# Side-chain substitutions in a minibinder against a DUF4142 protein

A tryptophan lies beside leucines on a helical surface of the DUF4142 domain-containing protein from Paucibacter aquatile, forming a greasy patch in a site otherwise rich in polar side chains. Our 64-residue minibinder is modelled against this site. All structures and binding effects here are computational predictions, not experimental results.

Target sequence: MLLRHLAALSSLAWALSSAASESVSGVAPQAIECARAKYQRHVRAQQQWQHGLAALIVRTDGQYKDLAAEQLRQQLRNIEINQLVVEHLLNRKTAVLMLDARPTNEWPDLLDRKEQAALLASSSRYAELSAQSRAERQAAASAGRSSNSEALGALVRGFSTTSPAYQALLAELSATLAELRQPGCAWQNPRR

Starting binder sequence: MTRRERLEEAREQFREYLEAHGADREAALNFLFYIALVHGYPEDFEAIVKIWAEERARYLRRRR

Here is the predicted structure of the unmutated complex.
């Protein structure tokens, strides 16, 4: 009689602990892969946007060819940095539920200082790209602002409200981002 | 750069621009679109506009 009660309490504690542990960890491999695929789509959409925007700048005014190429390079690097951050977060399985609840452009913001230090230590590519980005910002700050920044701003301002090519490019990106805002990686069969 | 880092840098660049060039509305709008180009995905534009408006208002108030 007493042994059965002790065995039942032990089994219940095991069952509750197992269920609680599985519930708390809660992240199926399918959810991680869904989030990974979602961010890969985000990366490709941002790359397409950046390429399209650079091409539009050059087509509108060829004097900005070199500046547009430089901005494209800088933006593609930033996209890769953010992709490395999100891959790190997903490999740590630390934030899939929190990521899925947010727009994809906010996912890298979940990298805290501790995880950034871990990423710097474990990824020479992240360290290299981050150092390049930092050096570029320091060089730009030391050189001061040029009239090219305001003139390029005026160019973009001019076509951003009137150019059908710009509106088509923006509509394509916006449609993709709207699809990516649909929830479902954490608690559905998102691979479908 | 993360979105937070990009927005923080955009704010600093607006402060630097305003100190160097003043707060002329059309020139500051051109600079806004430059900053949106170099820091922004289009989905961040509203946040960048808010930063621009806040920093320009702060600059104008401080001159008084």
């Amino acid at each position: 009689m007493l042994l059965r009660h002790l065995a039942a309490l032990s089994s219940l504690a095991w069952a509750l602990s197992s269920a609680a542990s599985e519930s708390v960890s809660g992240v199926a491999p399918q959810a991680i892969e869904c989030a990974r695929a979602k961010y890969q789509r985000h990366v490709r959409a941002q790359q397409q946007w950046q390429h399209g925007l650079a091409a539009l700048i050059v087509r509108t005014d060829g004097q900005y060819k070199d500046l547009a190429a430089e901005q494209l390079r800088q933006q593609l690097r930033n996209i890769e940095i953010n992709q490395l951050v999100v891959e790190h977060l997903l490999n740590r399985k630390t934030a899939v539920l929190m990521l899925d609840a947010r727009p994809t452009n906010e996912w890298p913001d979940l990298l805290d200082r501790k995880e950034q230090a871990a990423l710097l230590a474990s990824s020479s590519r992240y360290a290299e790209l981050s150092a390049q980005s930092r050096a570029e910002r320091q060089a730009a700050a030391s050189a001061g602002r040029s009239s090219n920044s305001e003139a390029l701003g005026a160019l973009v301002r001019g076509f951003s409200t009137t150019s059908p090519a710009y509106q088509a490019l923006l509509a394509e990106l916006s449609a993709t981002l709207a699809e990516l805002r649909q929830p479902g990686c954490a608690w559905q069969n998102p691979r479908r | 750069m993360t979105r937070r880092e990009r927005l923080e840098e955009a704010r600093e660049q607006f402060r630097e621009y305003l100190e160097a060039h003043g707060a002329d509305r059309e020139a500051a709008l051109n600079f806004l679109f430059y900053i949106a180009l170099v820091h922004g995905y289009p989905e961040d534009f509203e946040a960048i506009v808010k930063i621009w408006a806040e920093e320009r208002a702060r600059y104008l108030r401080r001159r008084r």

The binder's Pro42, on its third helix, rests on that tryptophan, Trp49, and on the target's Leu170 and Leu173. Its second helix runs along target residues Ser149 to Arg157, and its N-terminus reaches target Asp109. Each mutant is compared with the baseline, the best design up to that point. Substitutions always refer to the binder.

## Y17W

Tyr17, on the binder's first helix, only grazes target Glu150. With tryptophan there, predicted binding is essentially unchanged, and the baseline stays. The larger ring finds no lasting partner, although binder Gly40 gains a backbone hydrogen bond to target Gln50. Extra bulk seems to offer little at this edge.

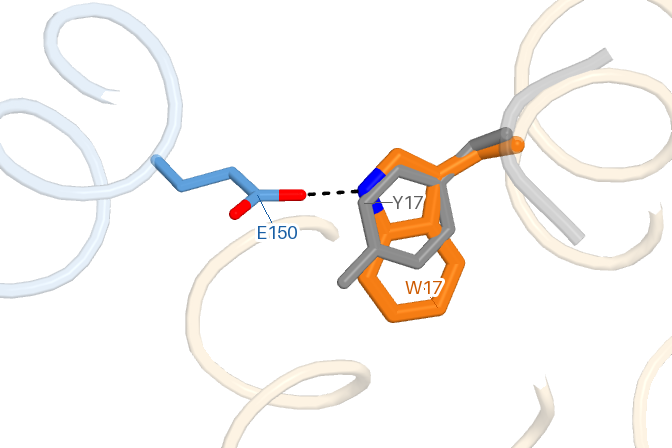
Y17W near target Glu150, with the old side chain gray, the new one orange and target residues blue. Each close-up shows one of several predicted models, with close polar atoms joined by dashes; some don't hold up in repeat predictions, and the text doesn't count them.

## Q13N and E26Q

Binder Gln13, on the first helix, has no regular partner, while Glu26, on the second, forms a salt bridge with target Arg157. The mutant is predicted to bind about as well as the baseline and is not kept. Asn13 hydrogen-bonds to target Arg145, and Gln26 holds Arg157 through a neutral hydrogen bond. Binder Leu37 loses touch with target Leu53 and Ile57, so gains and losses may cancel.

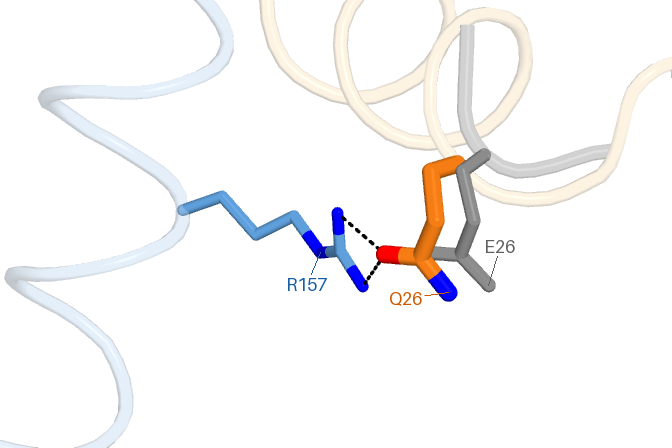
E26Q beside target Arg157.

## A27R and D44E

On the binder's second helix, Ala27 just brushes target Glu150; on the third, Asp44 hydrogen-bonds to target Asn105. Together these substitutions are predicted to strengthen binding, and both enter the baseline.

Arg27 lies along Glu150 and forms a salt bridge with it, and binder Tyr17 now leans on and hydrogen-bonds to the same glutamate. Glu44 preserves the bond to Asn105. Giving the acidic Glu150 a positive partner is the likelier source of the gain, though neither substitution is tested alone.

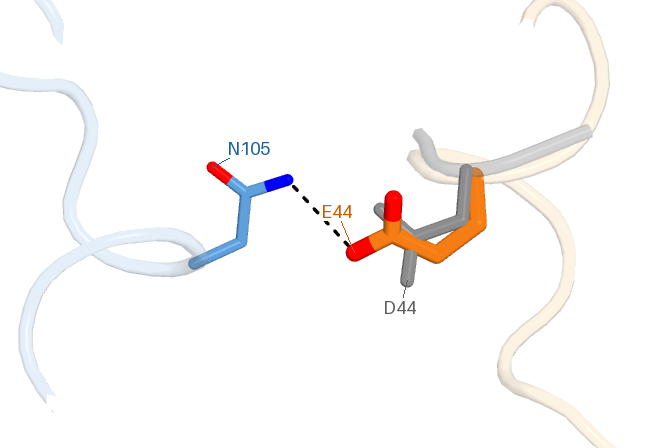
D44E next to target Asn105.

## E26D, F31L, Y41F and E43M

Binder Glu26 holds target Arg157, and Phe31, also on the second helix, rests against target Ser149. Tyr41, in the following loop, has no persistent contact in this baseline. Glu43, on the third helix, hydrogen-bonds to target Gln46 and touches Asn105 and Leu177. This mutant is predicted to bind more weakly and is set aside.

Asp26 keeps the salt bridge, and Phe41 reaches target Trp49 and Tyr166. Met43 adds contact with target His42 but gives up the hydrogen bond, Leu31 falls away from the target, and the binder's N-terminus loosens. These losses may outweigh the new aromatic packing.

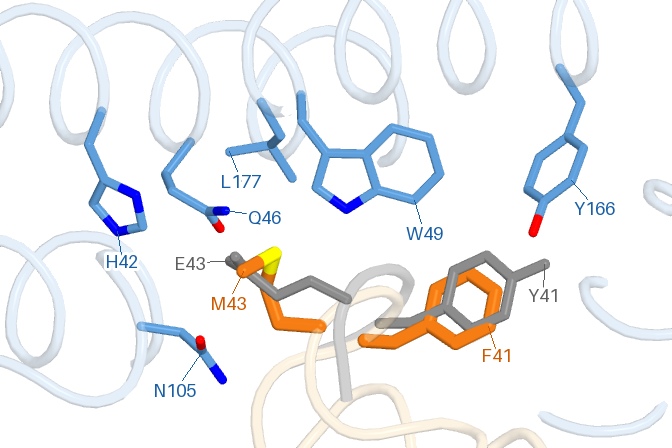
E43M and Y41F among target His42, Gln46, Trp49, Asn105 and Tyr166.

## F31T, Y34Q, Y41F and E43Q

The same Phe31, Tyr41 and Glu43 change along with binder Tyr34, whose ring lies against target Ser149 and Leu152. The combination is predicted to diminish binding sharply, so the baseline stands.

Thr31 makes only glancing contact, Gln34 misses Leu152, and Gln43 misses target Leu177. Phe41 again finds Trp49 and Tyr166, and the N-terminus again loosens. Stripping both rings from the second helix plausibly leaves too little surface around Ser149.

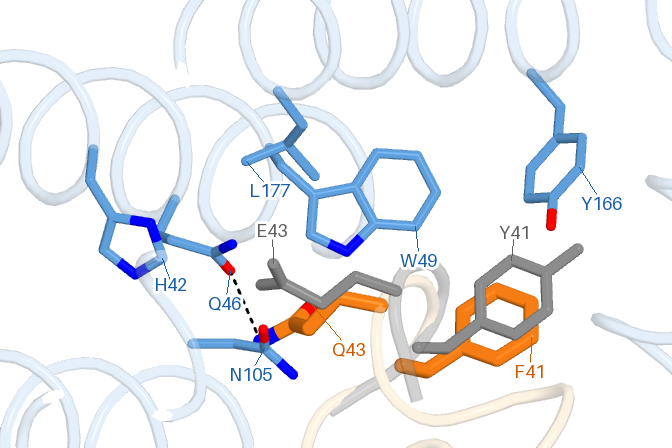
E43Q and Y41F near target Gln46, Trp49, Asn105 and Tyr166.

## Y41S and E43Q

Here only the binder's unengaged Tyr41 and its Glu43, the partner of target Gln46, are replaced. Predicted binding holds steady, and neither substitution is adopted. Ser41 hydrogen-bonds to Gln46, while Gln43 reproduces the glutamate's contacts. Position 43 apparently can do without its charge, which suggests that E43Q was not the main problem in the previous mutant.

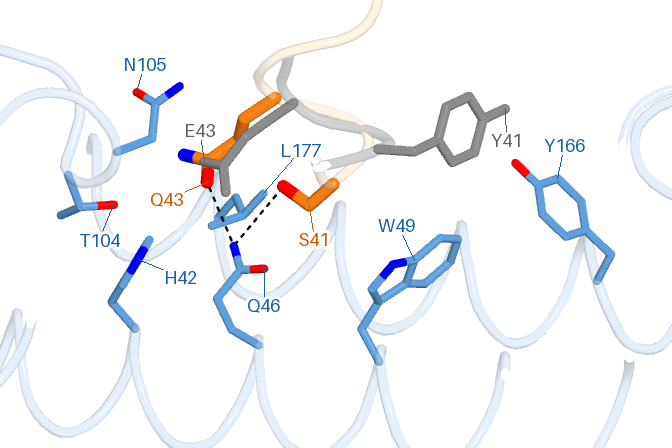
E43Q and Y41S around target Gln46, Asn105 and Leu177.

## R3F, N30D, F33Y and Y41F

Binder Arg3 touches target Asn105 and bonds to Asp109 through its backbone. On the second helix, Asn30 meets target Ala154 and hydrogen-bonds to Arg157, while Phe33 covers Gly153 and Arg157. Tyr41 lacks a stable partner. Changing all four is predicted to weaken binding, and the mutant is dropped.

Phe3 shifts to target Glu106, Asp30 forms a salt bridge with Arg157, Tyr33 adds Val156, and Phe41 skims Gln50. These contacts do not explain the decline.

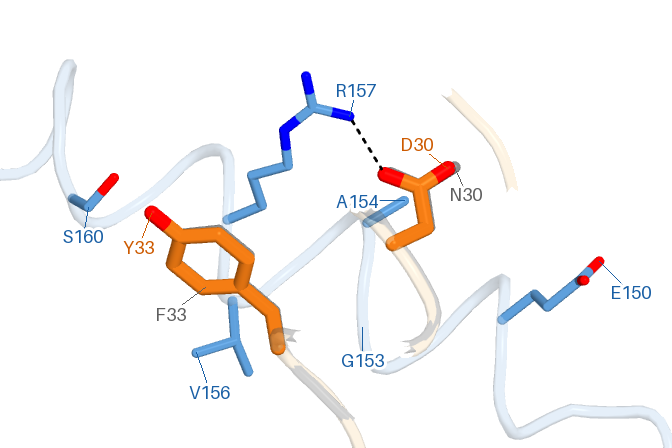
N30D and F33Y facing target Gly153, Ala154, Val156 and Arg157.

## T2I and F33K

Binder Thr2 nestles against target Pro108 and hydrogen-bonds to Asp109, and Phe33 lies over Gly153 and Arg157. This pair is predicted to bind far more weakly and is discarded. The mutant cannot be placed reliably, so its contacts are unknown. Isoleucine lacks threonine's hydroxyl, and lysine would bring a positive charge toward Arg157; either could be responsible.

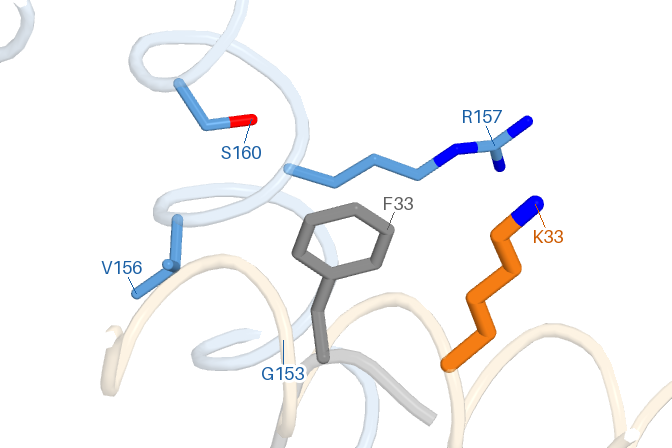
F33K, overlaid on the baseline's pose, near target Gly153 and Arg157.

## M1W, R6S, E26R and F31H

Binder Met1 touches target Arg137 and makes a backbone hydrogen bond to Asn82, which Arg6 on the first helix grazes. Glu26 pairs with target Arg157, and Phe31 meets Ser149. A steep loss of binding is predicted, and the baseline is retained.

Trp1 stays on Arg137 and bonds to target Asn78 instead, but Ser6 and His31 make no sustained contact. Arg26 scarcely reaches Arg157. Turning a salt bridge into a meeting of like charges is a likely contributor.

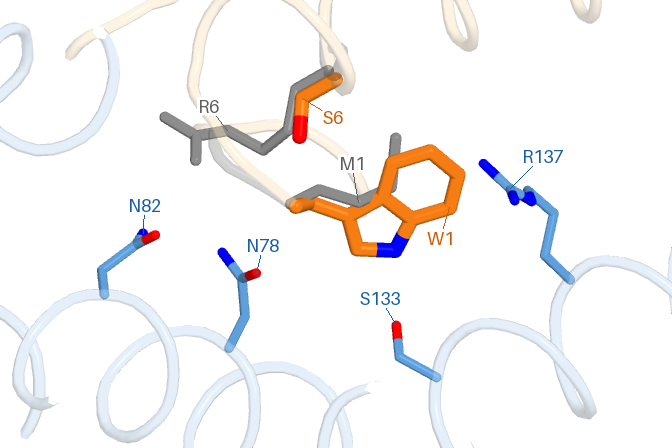
M1W and R6S near target Asn78, Asn82 and Arg137.

## L29E

Leu29, on the binder's second helix, leans against target Arg157. Glutamate here is predicted to diminish binding, so leucine stays. Glu29 keeps the contact and adds a salt bridge, yet the distant Met1 and Thr2 lose interactions with target Asn82, Pro108 and Asp109. The binder may shift in a way that costs more than the bridge supplies.

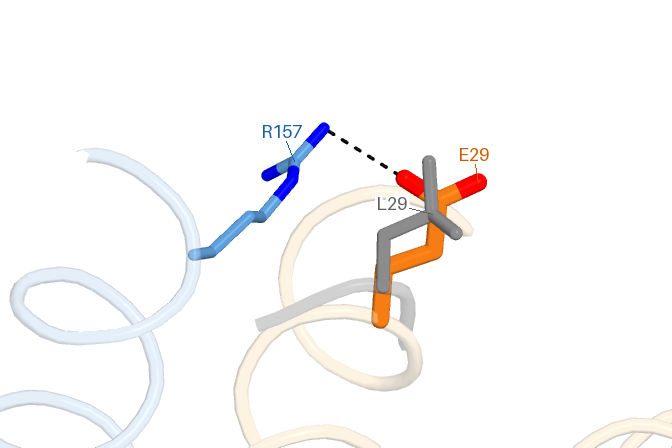
L29E alongside target Arg157.

## F33Y

Binder Phe33, lying over target Gly153 and Arg157, now gains a hydroxyl with no other change. The mutant is predicted to bind more weakly and is not kept. Tyr33 retains those contacts and adds Val156, but its hydroxyl gains no hydrogen bond to the target. Shielding that polar group from water may be costly, and could also account for the decline in the earlier mutant containing F33Y.

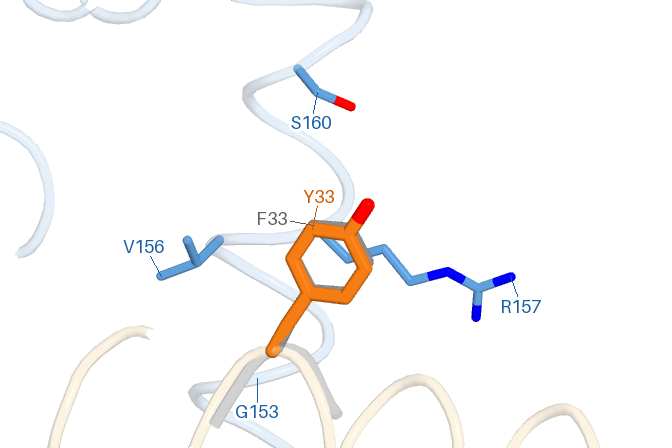
F33Y over target Gly153, Val156 and Arg157.

## E26A, Y34I, P42R and E43Q

These substitutions replace the binder's Glu26 bridge to target Arg157, its Tyr34 contact with Ser149 and Leu152, its Pro42 in the Trp49 patch, and its Glu43 beside Gln46. They are predicted to weaken binding severely and are rejected. No trustworthy pose emerges. Arginine is a poor chemical match for the greasy patch, but several anchors change at once.

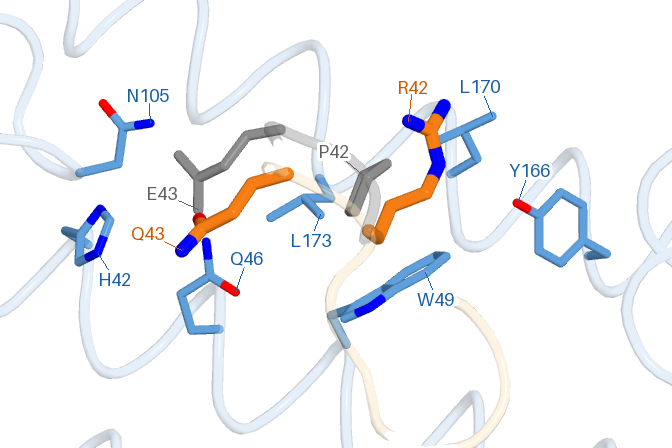
P42R and E43Q, superimposed on the baseline's pose, near target Gln46, Trp49, Leu170 and Leu173.

## R3Y, E9D, L29E and F31Y

On the binder's first helix, Arg3 contacts target Asn105 and Asp109, and Glu9 now only brushes Arg137. On the second, Leu29 meets target Arg157 and Phe31 meets Ser149. This set is predicted to boost binding, and all four substitutions join the baseline.

Tyr3 settles on target Glu106 and keeps its backbone bond to Asp109, while Asp9 is unengaged. Glu29 bridges to Arg157, and Tyr31 spans Ser149 and Glu150. L29E was unfavorable alone, but here the N-terminal contacts survive. Its companions may accommodate it or simply outweigh its cost.

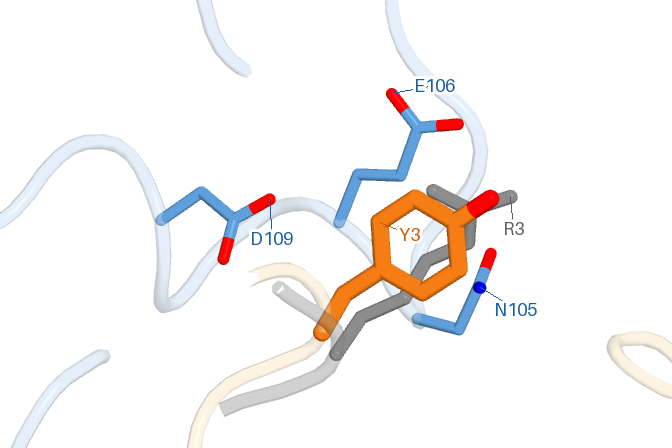
R3Y beside target Asn105, Glu106 and Asp109.

## H39K

His39, in the loop after the binder's second helix, holds target Gln75 through a backbone hydrogen bond. The lysine mutant is predicted to bind more tightly and becomes the baseline. Lys39 keeps that bond and adds hydrogen bonds to target Gln71 and Gln74. Its long, flexible side chain probably reaches amide oxygens that histidine cannot.

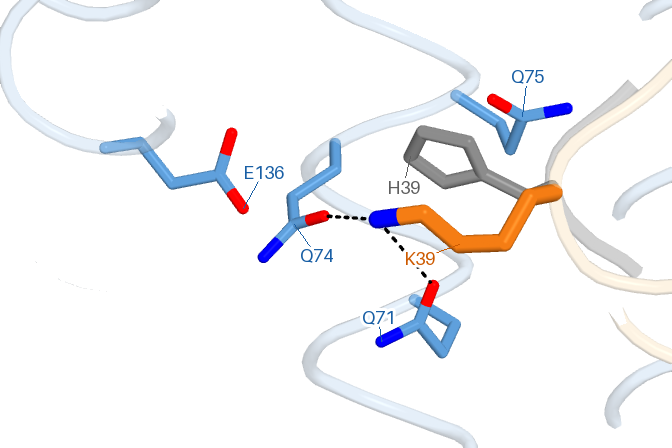
H39K among target Gln71, Gln74 and Gln75.

## Y34A

Binder Tyr34 covers target Ser149 and Leu152. Trimming it to alanine is predicted to weaken binding, so tyrosine remains. Ala34 reaches only Ser149, and binder Lys39 abandons Gln71 and Gln74 for Ser149. The ring seems both to cover Leu152 and to help position its neighbors.

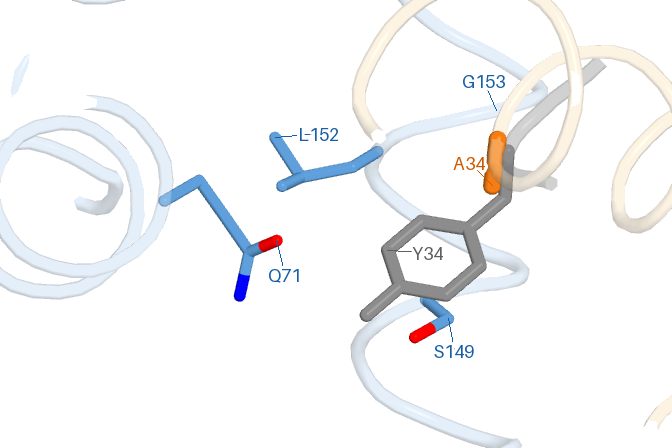
Y34A near target Gln71, Ser149 and Leu152.

## P42W and E43L

Binder Pro42 sits against target Trp49, Leu170 and Leu173, and Glu43 hydrogen-bonds to Gln46. The double mutant is predicted to bind much more weakly and is not adopted. Trp42 touches the same patch, but Leu43 loses Gln46, and binder Asn30 and Tyr31 pull away from target Glu150. The bulky indole may pry the binder out of position, though the lost hydrogen bond could also matter.

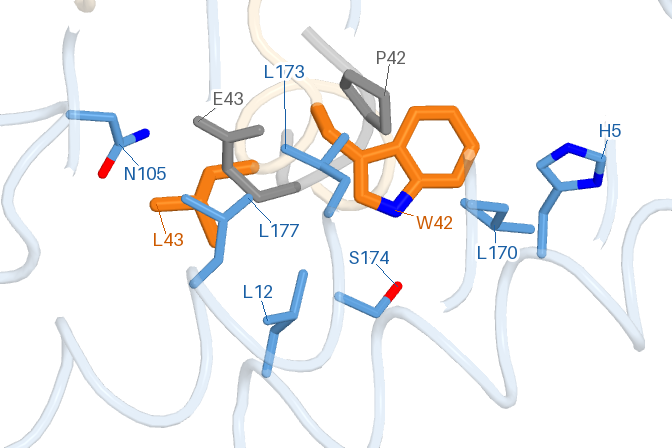
P42W and E43L near target Asn105, Leu170, Leu173 and Leu177.

## The resulting design and what the target favors

The best design carries R3Y, E9D, A27R, L29E, F31Y, H39K and D44E. It is predicted to bind far more tightly than the starting binder, with a confidently modelled interface.

Final binder sequence: MTYRERLEDAREQFREYLEAHGADRERAENYLFYIALVKGYPEEFEAIVKIWAEERARYLRRRR

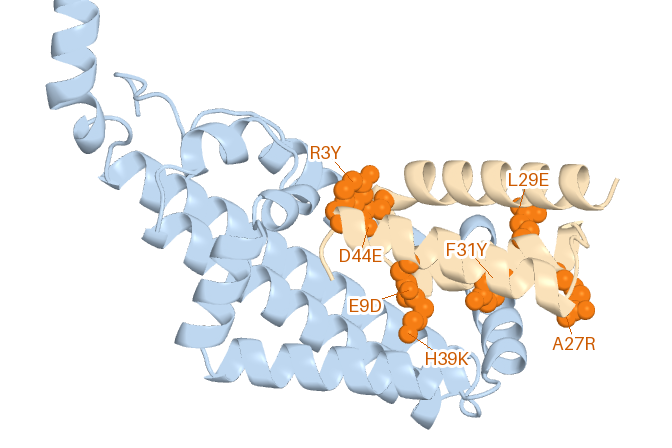
The final complex, with the target pale blue, the binder pale orange and side chains that differ from the start as orange spheres.

The predictions favor a second helix that complements the target's charges: arginine at binder position 27 for Glu150, and an acid or amide at 26 for Arg157. Glutamate at 29 is favored only in combination. The same helix needs rings, with phenylalanine at 33 over Gly153, tyrosine at 34 over Leu152, and probably an aromatic at 31 against Ser149.

Beyond that helix, the models favor lysine at 39 for the target's glutamines, compact proline at 42 against Trp49, and glutamate or glutamine at 43 for Gln46. Glu44 at target Asn105 and an N-terminus anchored on Asp109 complete the interface. They argue against a hydroxyl at 33 or a small residue at 34. Less certainly, since these come from combined substitutions, they disfavor positive charges facing Arg157 and large side chains at 42.